User: Which surface does this nanobody cover on its target, a polymerase nucleotidyl transferase domain-containing protein from Cyanobacteriota?

Target: MNYLGSSTLTAQIPIAHGLMISGESLKKICQHWQIVELSLFGSILREDFNVDSDIDVLVEFAAAARITFFDLDVIEQQLSQLFNRPVDVVTKPAIQQSHNPIRRQNILANSKVIYEQR

Starting nanobody: EVQLVESGGGLVQPGGSLRLSCAASGFLSSSFAFIGWVRRAPGKGEELVAYYVLNLRYTDYADSVKGRFTISADISKNTAYLQMNSLRVEDTAVYYCAKIEWIGGEFEIHWGQGTLVTVSS

Predicted structure:
Amino acid sequence: MNYLGSSTLTAQIPIAHGLMISGESLKKICQHWQIVELSLFGSILREDFNVDSDIDVLVEFAAAARITFFDLDVIEQQLSQLFNRPVDVVTKPAIQQSHNPIRRQNILANSKVIYEQR
Amino acid sequence: EVQLVESGGGLVQPGGSLRLSCAASGFLSSSFAFIGWVRRAPGKGEELVAYYVLNLRYTDYADSVKGRFTISADISKNTAYLQMNSLRVEDTAVYYCAKIEWIGGEFEIHWGQGTLVTVSS
């Protein structure tokens, strides 16, 4: 029998800690908001992640994107629906311009990309 | 062109062990890499039995195989392994390797051709 695909994996992708998300929904959110890179950081990448943990997401927008604070709130809600739990969005320029070099180093060095356009 | 080559299937008695391999060939360029094993038994649906999200360094297993199966990967060889111990008759299935990656903003899934594992006395 030639196996041409799995309905489980074509519908959702595994992330970590038993979380599975729709790859199609992730793509649609990122394309709509002109997100060119989306990464995970924080506790989801560690063993202390639990049912009360929020998901920390680092996003980079296309240079032409004009994203307001209200847009970020909508993006957080859409990503929270995707992950079925609260998502905190941090933008890559905000971290790169942070006056806290320890936080900047930890986030940028330890983030893991789960979506990229290029 | 990405190709997945599975090996290591065969006939084994209950309680025995097998190790499956899934070697990826061709171009593999992605910051996200998932490799996993799906099995399909006659008259049953598919089951994702084990997977490894390489850049997240995360593994998980179906409840039916926890403690008996171990997934691992050799990233330098683009190869994933499934060590199957304490095999049972109900583990009899065709085992497929799957790889998922993002390429140019597109979600791509690649499948192997499958390897048959038969557990029988």
């Amino acid at each position: 029998m030639n196996y041409l695909g799995s309905s489980t994996l074509t519908a959702q992708i595994p992330i970590a800690h038993g979380l599975m998300i729709s790859g199609e929904s992730l793509k649609k959110i990122c394309q709509h908001w002109q997100i060119v890179e989306l990464s995970l950081f924080g506790s989801i990448l560690r063993e202390d992640f639990n049912v009360d943990s929020d998901i920390d997401v680092l996003v980079e927008f296309a240079a032409a994107a004009r994203i307001t604070f209200f847009d970020l709130d909508v993006i957080e809600q859409q990503l929270s629906q995707l992950f079925n739990r609260p998502v905190d969005v941090v933008t890559k320029p905000a971290i790169q311009q942070s006056h806290n070099p320890i936080r900047r180093q930890n986030i940028l060095a330890n983030s893991k990309v789960i979506y990229e356009q290029r | 062109e990405v190709q997945l080559v599975e090996s290591g299937g065969g006939l084994v008695q209950p309680g025995g062990s097998l190790r499956l391999s899934c070697a990826a060939s061709g171009f593999l360029s992605s910051s996200f890499a998932f490799i996993g094993w799906v099995r399909r038994a006659p008259g049953k649906g598919e089951e994702l039995v084990a997977y490894y999200v390489l850049n997240l360094r995360y593994t998980d297993y179906a409840d039916s195989v926890k403690g008996r199966f171990t997934i691992s990967a050799d990233i330098s060889k683009n190869t994933a392994y499934l060590q199957m111990n304490s095999l049972r008759v109900e583990d009899t299935a065709v085992y497929y390797c799957a790889k998922i990656e993002w390429i140019g903003g597109e979600f791509e899934i690649h499948w192997g051709q499958g390897t048959l594992v038969t557990v029988s006395s």

Advisor: It covers two strand segments of the target, Ile13 to Ala16 and Lys112 to Glu116, along with nearby loops and helical residues such as Leu9 and Lys27. Numbering is sequential along each chain and follows no antibody scheme. All structures and binding outcomes here are computed, and none has been checked by experiment.

User: What does Y58L do in CDR2?

Advisor: The binder's Tyr58 lies against target Ala16 and His17 and hydrogen-bonds to the backbone of His17 and Gly18. With leucine, predicted binding is far weaker than for the starting design. No reliable binding arrangement emerges, probably because leucine supplies neither the flat ring nor the hydroxyl.

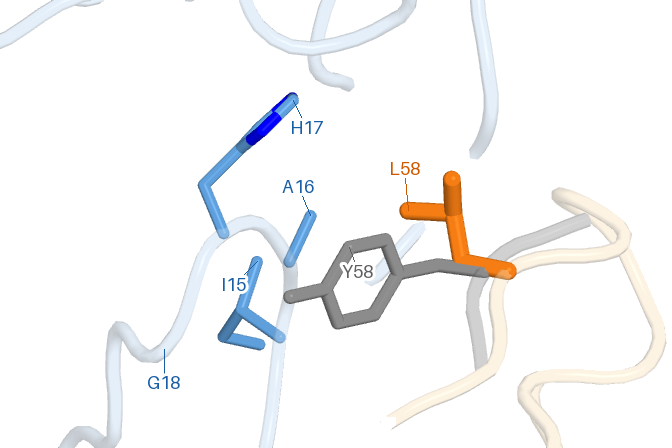
Y58L is overlaid on the earlier pose, with the old side chain gray, the new one orange and target Ile15 to Gly18 blue. These views use one predicted model apiece and draw its polar contacts as dashes; the text goes by what most predictions agree on, which may be fewer bonds.

User: And F107R in CDR3?

Advisor: The binder's Phe107 rests on target Ile13. The edit is predicted to be severely damaging, leaving the nanobody's placement uncertain. A charged group is likely costly against this hydrophobic side chain.

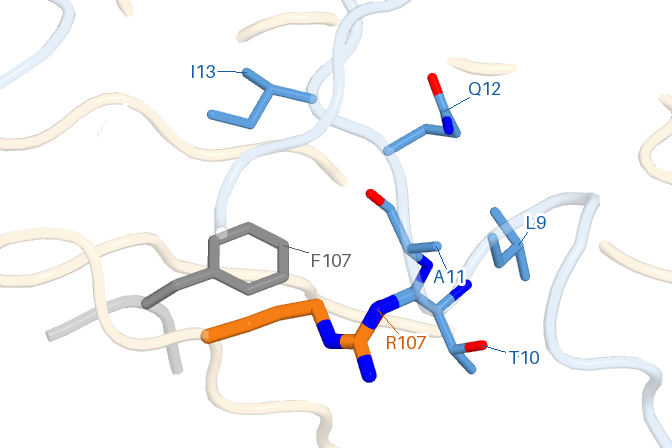
F107R is shown with target Leu9 to Ile13.

User: What about F34E in CDR1?

Advisor: The binder's Phe34 contacts target Leu9 and Pro14. Predicted affinity is much lower with glutamate. There is no dependable pose to inspect, but neither of those nonpolar partners could compensate a carboxylate for losing its surrounding water.

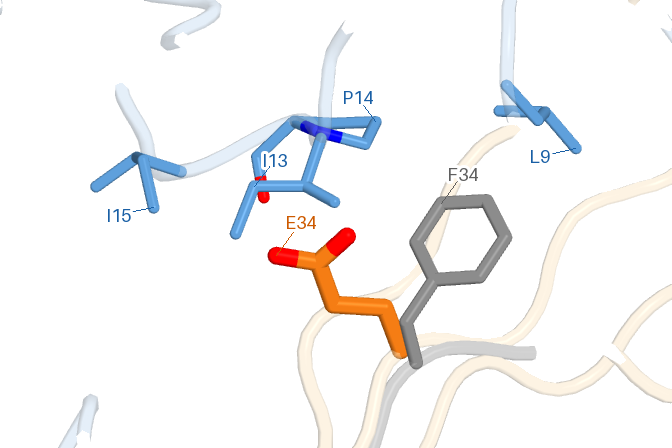
F34E is overlaid on the earlier pose beside target Leu9, Ile13 and Pro14.

User: How does F34Q fare?

Advisor: A neutral amide replaces the ring against target Leu9 and Pro14, and predicted binding is reduced. The variant's contacts are unresolved, though the result suggests that polarity suits this patch poorly even without a charge.

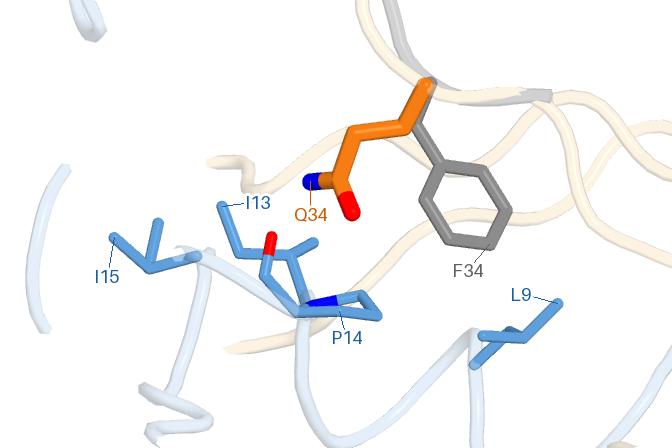
F34Q is overlaid on the earlier pose near target Leu9, Ile13 and Pro14.

User: And F34Y?

Advisor: This adds a hydroxyl to the ring that meets target Leu9 and Pro14. The variant is predicted to bind more weakly and has no convincing pose. The hydroxyl may crowd the site or lack a hydrogen-bond partner.

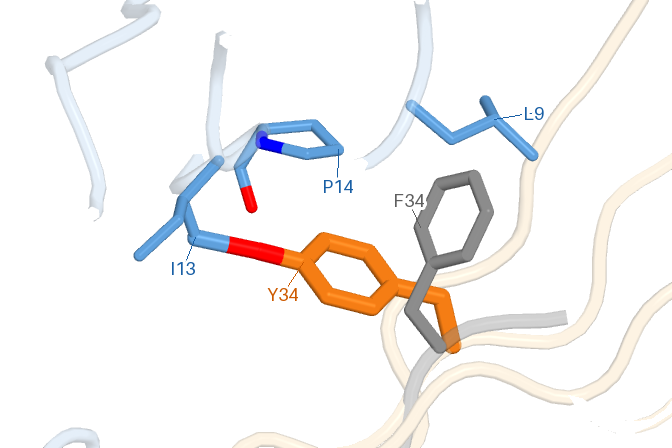
F34Y appears with target Leu9, Ile13 and Pro14.

User: What happens with Y58M?

Advisor: Methionine replaces the tyrosine that engages target Ala16 to Gly18. Predicted affinity is lower, so the starting design remains the running best. The pose is uncertain, but methionine, like leucine, presumably cannot reproduce tyrosine's combination of ring packing and hydrogen bonding.

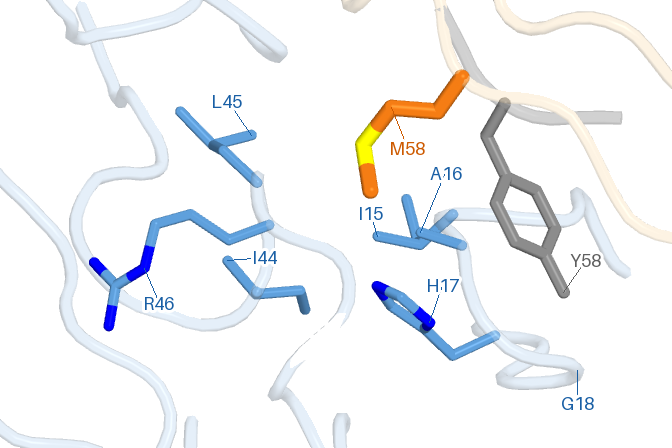
Y58M is shown with target Ile15 to Gly18 and Ile44 to Arg46.

User: What about F34I?

Advisor: A branched aliphatic side chain replaces the ring on target Leu9 and Pro14. Predicted binding is improved, making this variant the running best. The binder's Ile34 touches only target Pro14, while its Ser31 and Phe32 gain backbone hydrogen bonds with target Glu116. A smaller residue that stays hydrophobic may let CDR1 settle differently.

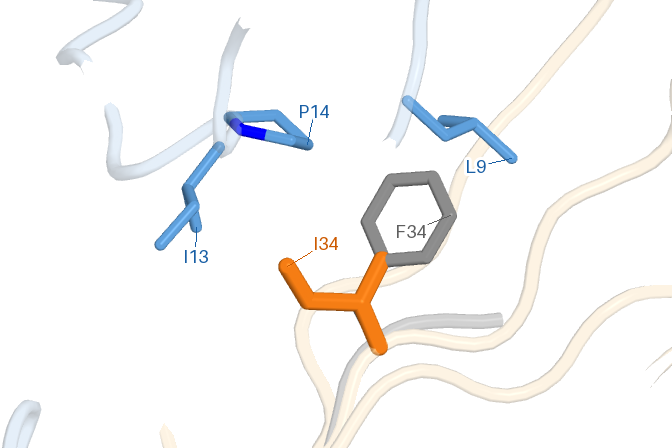
F34I is drawn beside target Leu9, Ile13 and Pro14.

User: With that edit carried forward, what does F32Y do?

Advisor: Phe32 in CDR1 sits against target Ile13, Val113 and Ile114. The edit is predicted to be advantageous and joins the running best. Tyrosine keeps those contacts and forms a hydrogen bond to the backbone of target Pro14. The likely benefit is a hydroxyl that finds a partner while the ring stays packed.

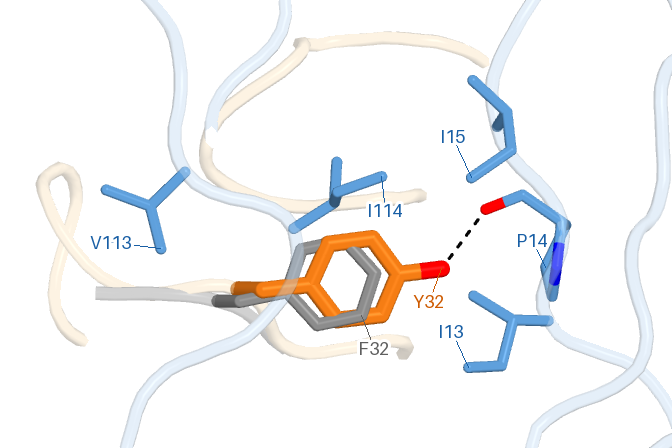
F32Y appears among target Ile13, Pro14, Val113 and Ile114.

User: And W102N in CDR3?

Advisor: The binder's Trp102 touches target Ile13, Lys27 and Tyr115 and hydrogen-bonds to the Ile114 backbone. This variant is predicted to bind more tightly and becomes the running best. Asparagine keeps the contact with target Tyr115 and bonds to the Glu116 backbone, which also pairs with the backbone of binder Gly105. A compact polar residue may let the loop fit more closely along the strand.

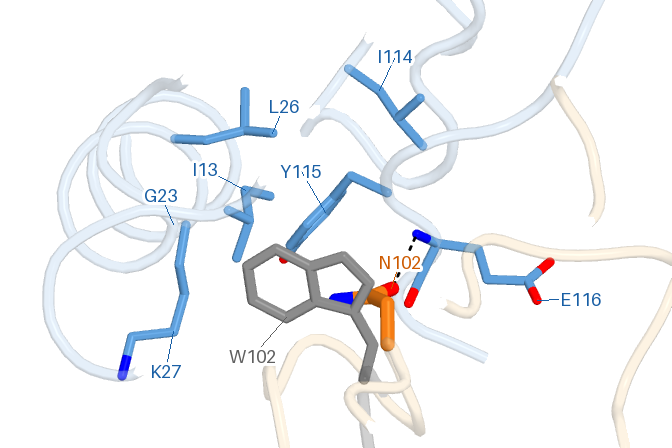
W102N is shown with target Ile13, Lys27 and Ile114 to Glu116.

User: How does Y58Q compare with that design?

Advisor: The binder's Tyr58 still contacts target Ala16 and His17 and bonds to the backbone of His17 and Gly18. Predicted binding is weaker with glutamine, which retains only the Ala16 contact. Being able to hydrogen-bond is apparently insufficient without tyrosine's reach and shape.

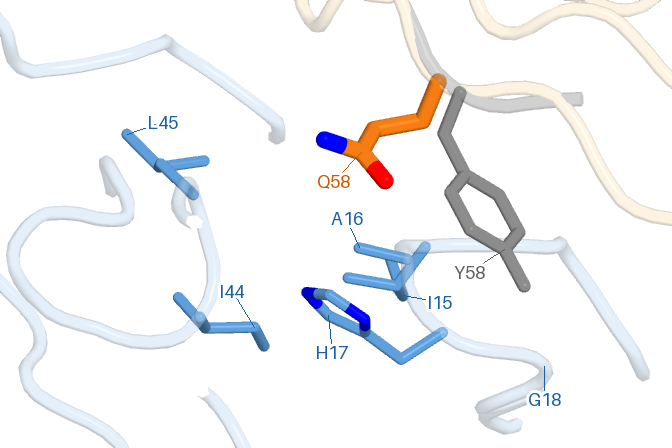
Y58Q is drawn with target Ile15 to Gly18, Ile44 and Leu45.

User: What does Y32D do?

Advisor: The binder's Tyr32 lies against target Ile13 and Ile114 and bonds to the Pro14 backbone. Predicted binding is greatly reduced, and no trustworthy pose remains. Aspartate probably leaves a gap while bringing charge into hydrophobic surroundings.

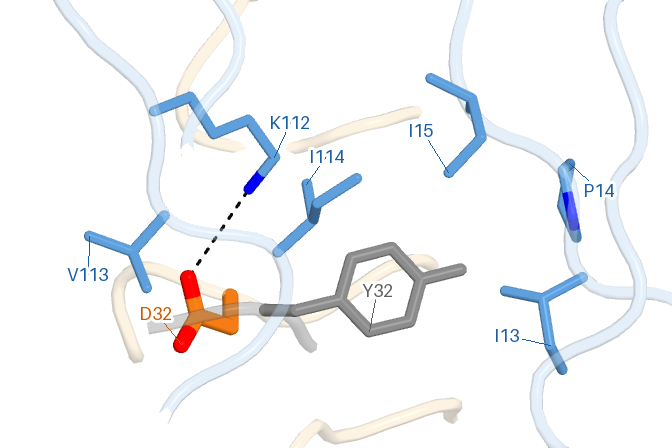
Y32D appears with target Ile13 to Ile15 and Lys112 to Ile114.

User: What about I34F in this background?

Advisor: The binder's Ile34, which touches target Pro14, reverts to phenylalanine. Predicted affinity is higher, and this variant is now the running best. The ring reaches both target Leu9 and Pro14, while binder Tyr32 gains contact with target Ile15 and a backbone pairing with Val113. The preference at position 34 is reversed with binder Tyr32 and Asn102 present, suggesting that the best size depends on the surrounding interface. No variant shows which of those residues is responsible.

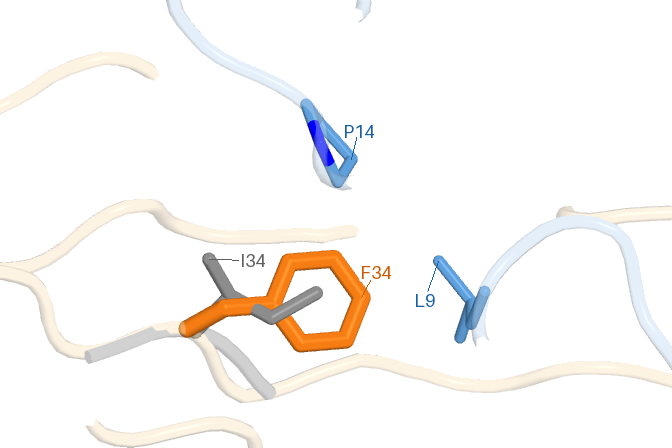
I34F is shown beside target Leu9 and Pro14.

User: And G105K in CDR3?

Advisor: The backbone of binder Gly105 hydrogen-bonds to that of target Glu116. The edit is predicted to be damaging. Lysine loses that bond and only grazes target Lys27, Gln31, Glu116 and Gln117, while binder Asn102 loses contact with target Tyr115. Glycine's small size or flexibility probably lets the loop approach the strand.

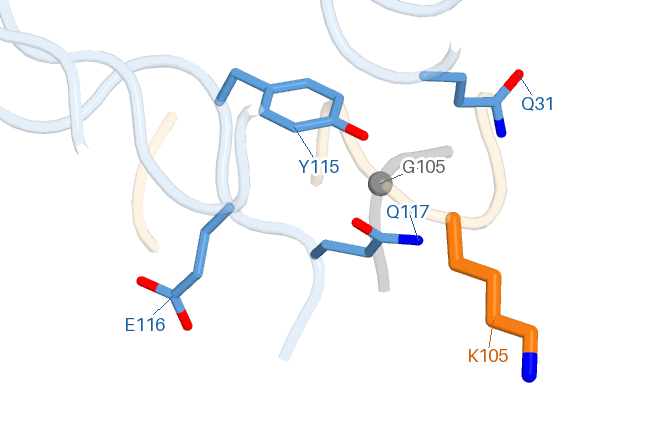
G105K is drawn with target Gln31 and Tyr115 to Gln117.

User: What happens with N55G in CDR2?

Advisor: The binder's Asn55 hydrogen-bonds to the backbone of target Val113. The variant is predicted to bind more weakly. Glycine merely brushes target Lys112, and binder Tyr32 also loses its backbone bond to target Val113. The amide may help hold both CDR1 and CDR2 against this strand.

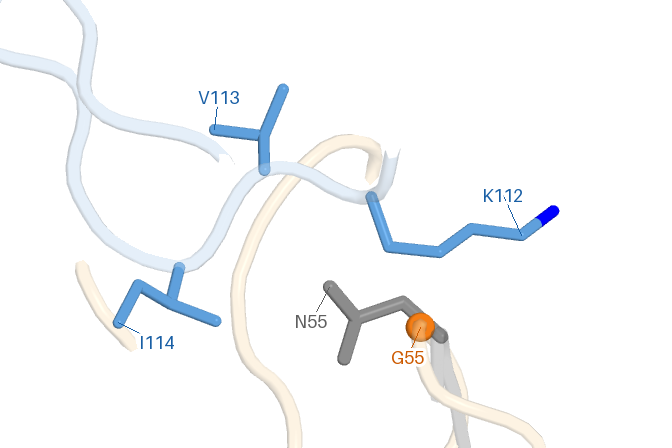
N55G appears next to target Lys112 to Ile114.

User: How about S31D in CDR1?

Advisor: In the running best, Ser31 makes only faint contact with target Val113 to Glu116. Predicted affinity is lower with aspartate. It presses against target Val113 and Glu116, bringing two negative charges together, and their repulsion likely outweighs the added contact.

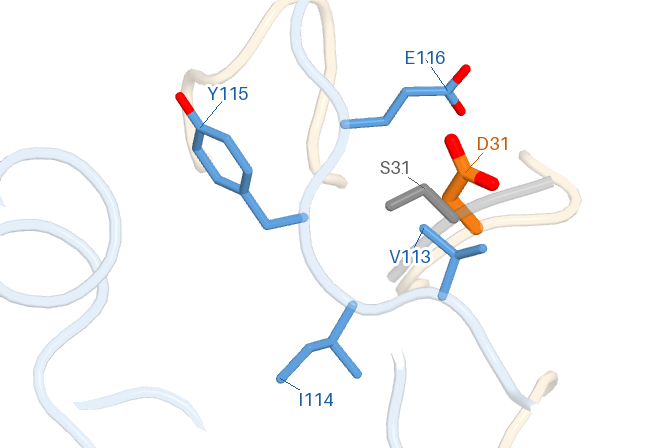
S31D is shown alongside target Val113 to Glu116.

User: And N102P?

Advisor: The binder's Asn102 touches target Tyr115 and bonds to the Glu116 backbone. Predicted binding is reduced. Proline makes no consistent target contact, and binder Gly105 loses its backbone pairing too. Proline cannot donate a hydrogen bond, and its rigidity may also reshape the loop.

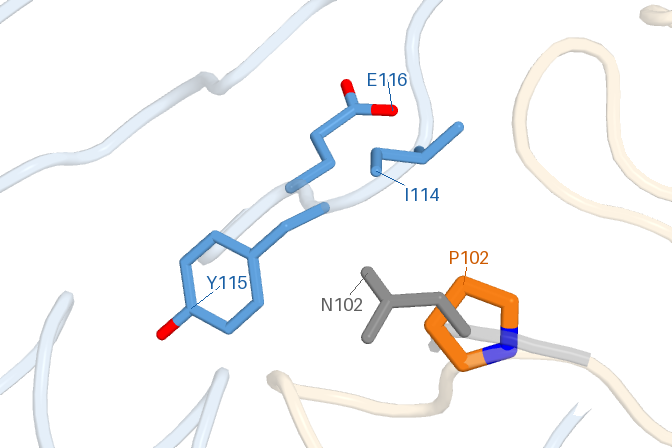
N102P is drawn near target Ile114 to Glu116.

User: Which variant ranks highest overall?

Advisor: It is the one carrying F32Y and W102N, with position 34 back at its starting phenylalanine. Its predicted binding is far stronger than the starting design's, and its interface is modelled with confidence.

Its sequence: EVQLVESGGGLVQPGGSLRLSCAASGFLSSSYAFIGWVRRAPGKGEELVAYYVLNLRYTDYADSVKGRFTISADISKNTAYLQMNSLRVEDTAVYYCAKIENIGGEFEIHWGQGTLVTVSS

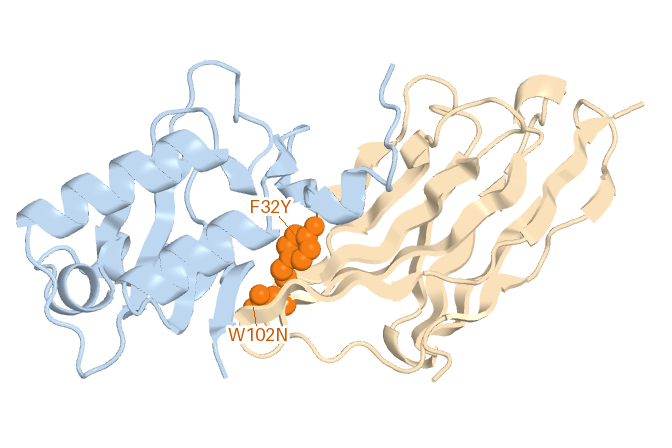
The whole complex shows the target in pale blue and the binder in pale orange, with the side chains from F32Y and W102N as orange spheres.

User: What does this target want from a binder?

Advisor: The predictions favor hydrophobic packing combined with hydrogen bonds to the target's backbone. Tyrosine supplies both at binder position 32, beside target Ile13, Pro14 and Ile114, and at binder position 58, beside target Ala16 and His17. Binder position 34 does best with a nonpolar residue over target Pro14, either phenylalanine or isoleucine depending on the other edits. Binder Phe107 covers target Ile13 and, in the top variant, Gly23, Leu26 and Tyr115.

Along the target strand from Val113 to Glu116, the predictions favor compact residues that bond to the backbone: the binder's Asn55, Asn102 and Gly105.

On the binder, they disfavor acidic residues at 31, 32 and 34, polar groups at 34, arginine at 107, and nonaromatic replacements at 58. They also argue against glycine at 55, proline at 102 and lysine at 105, each of which gives up hydrogen bonding to that strand.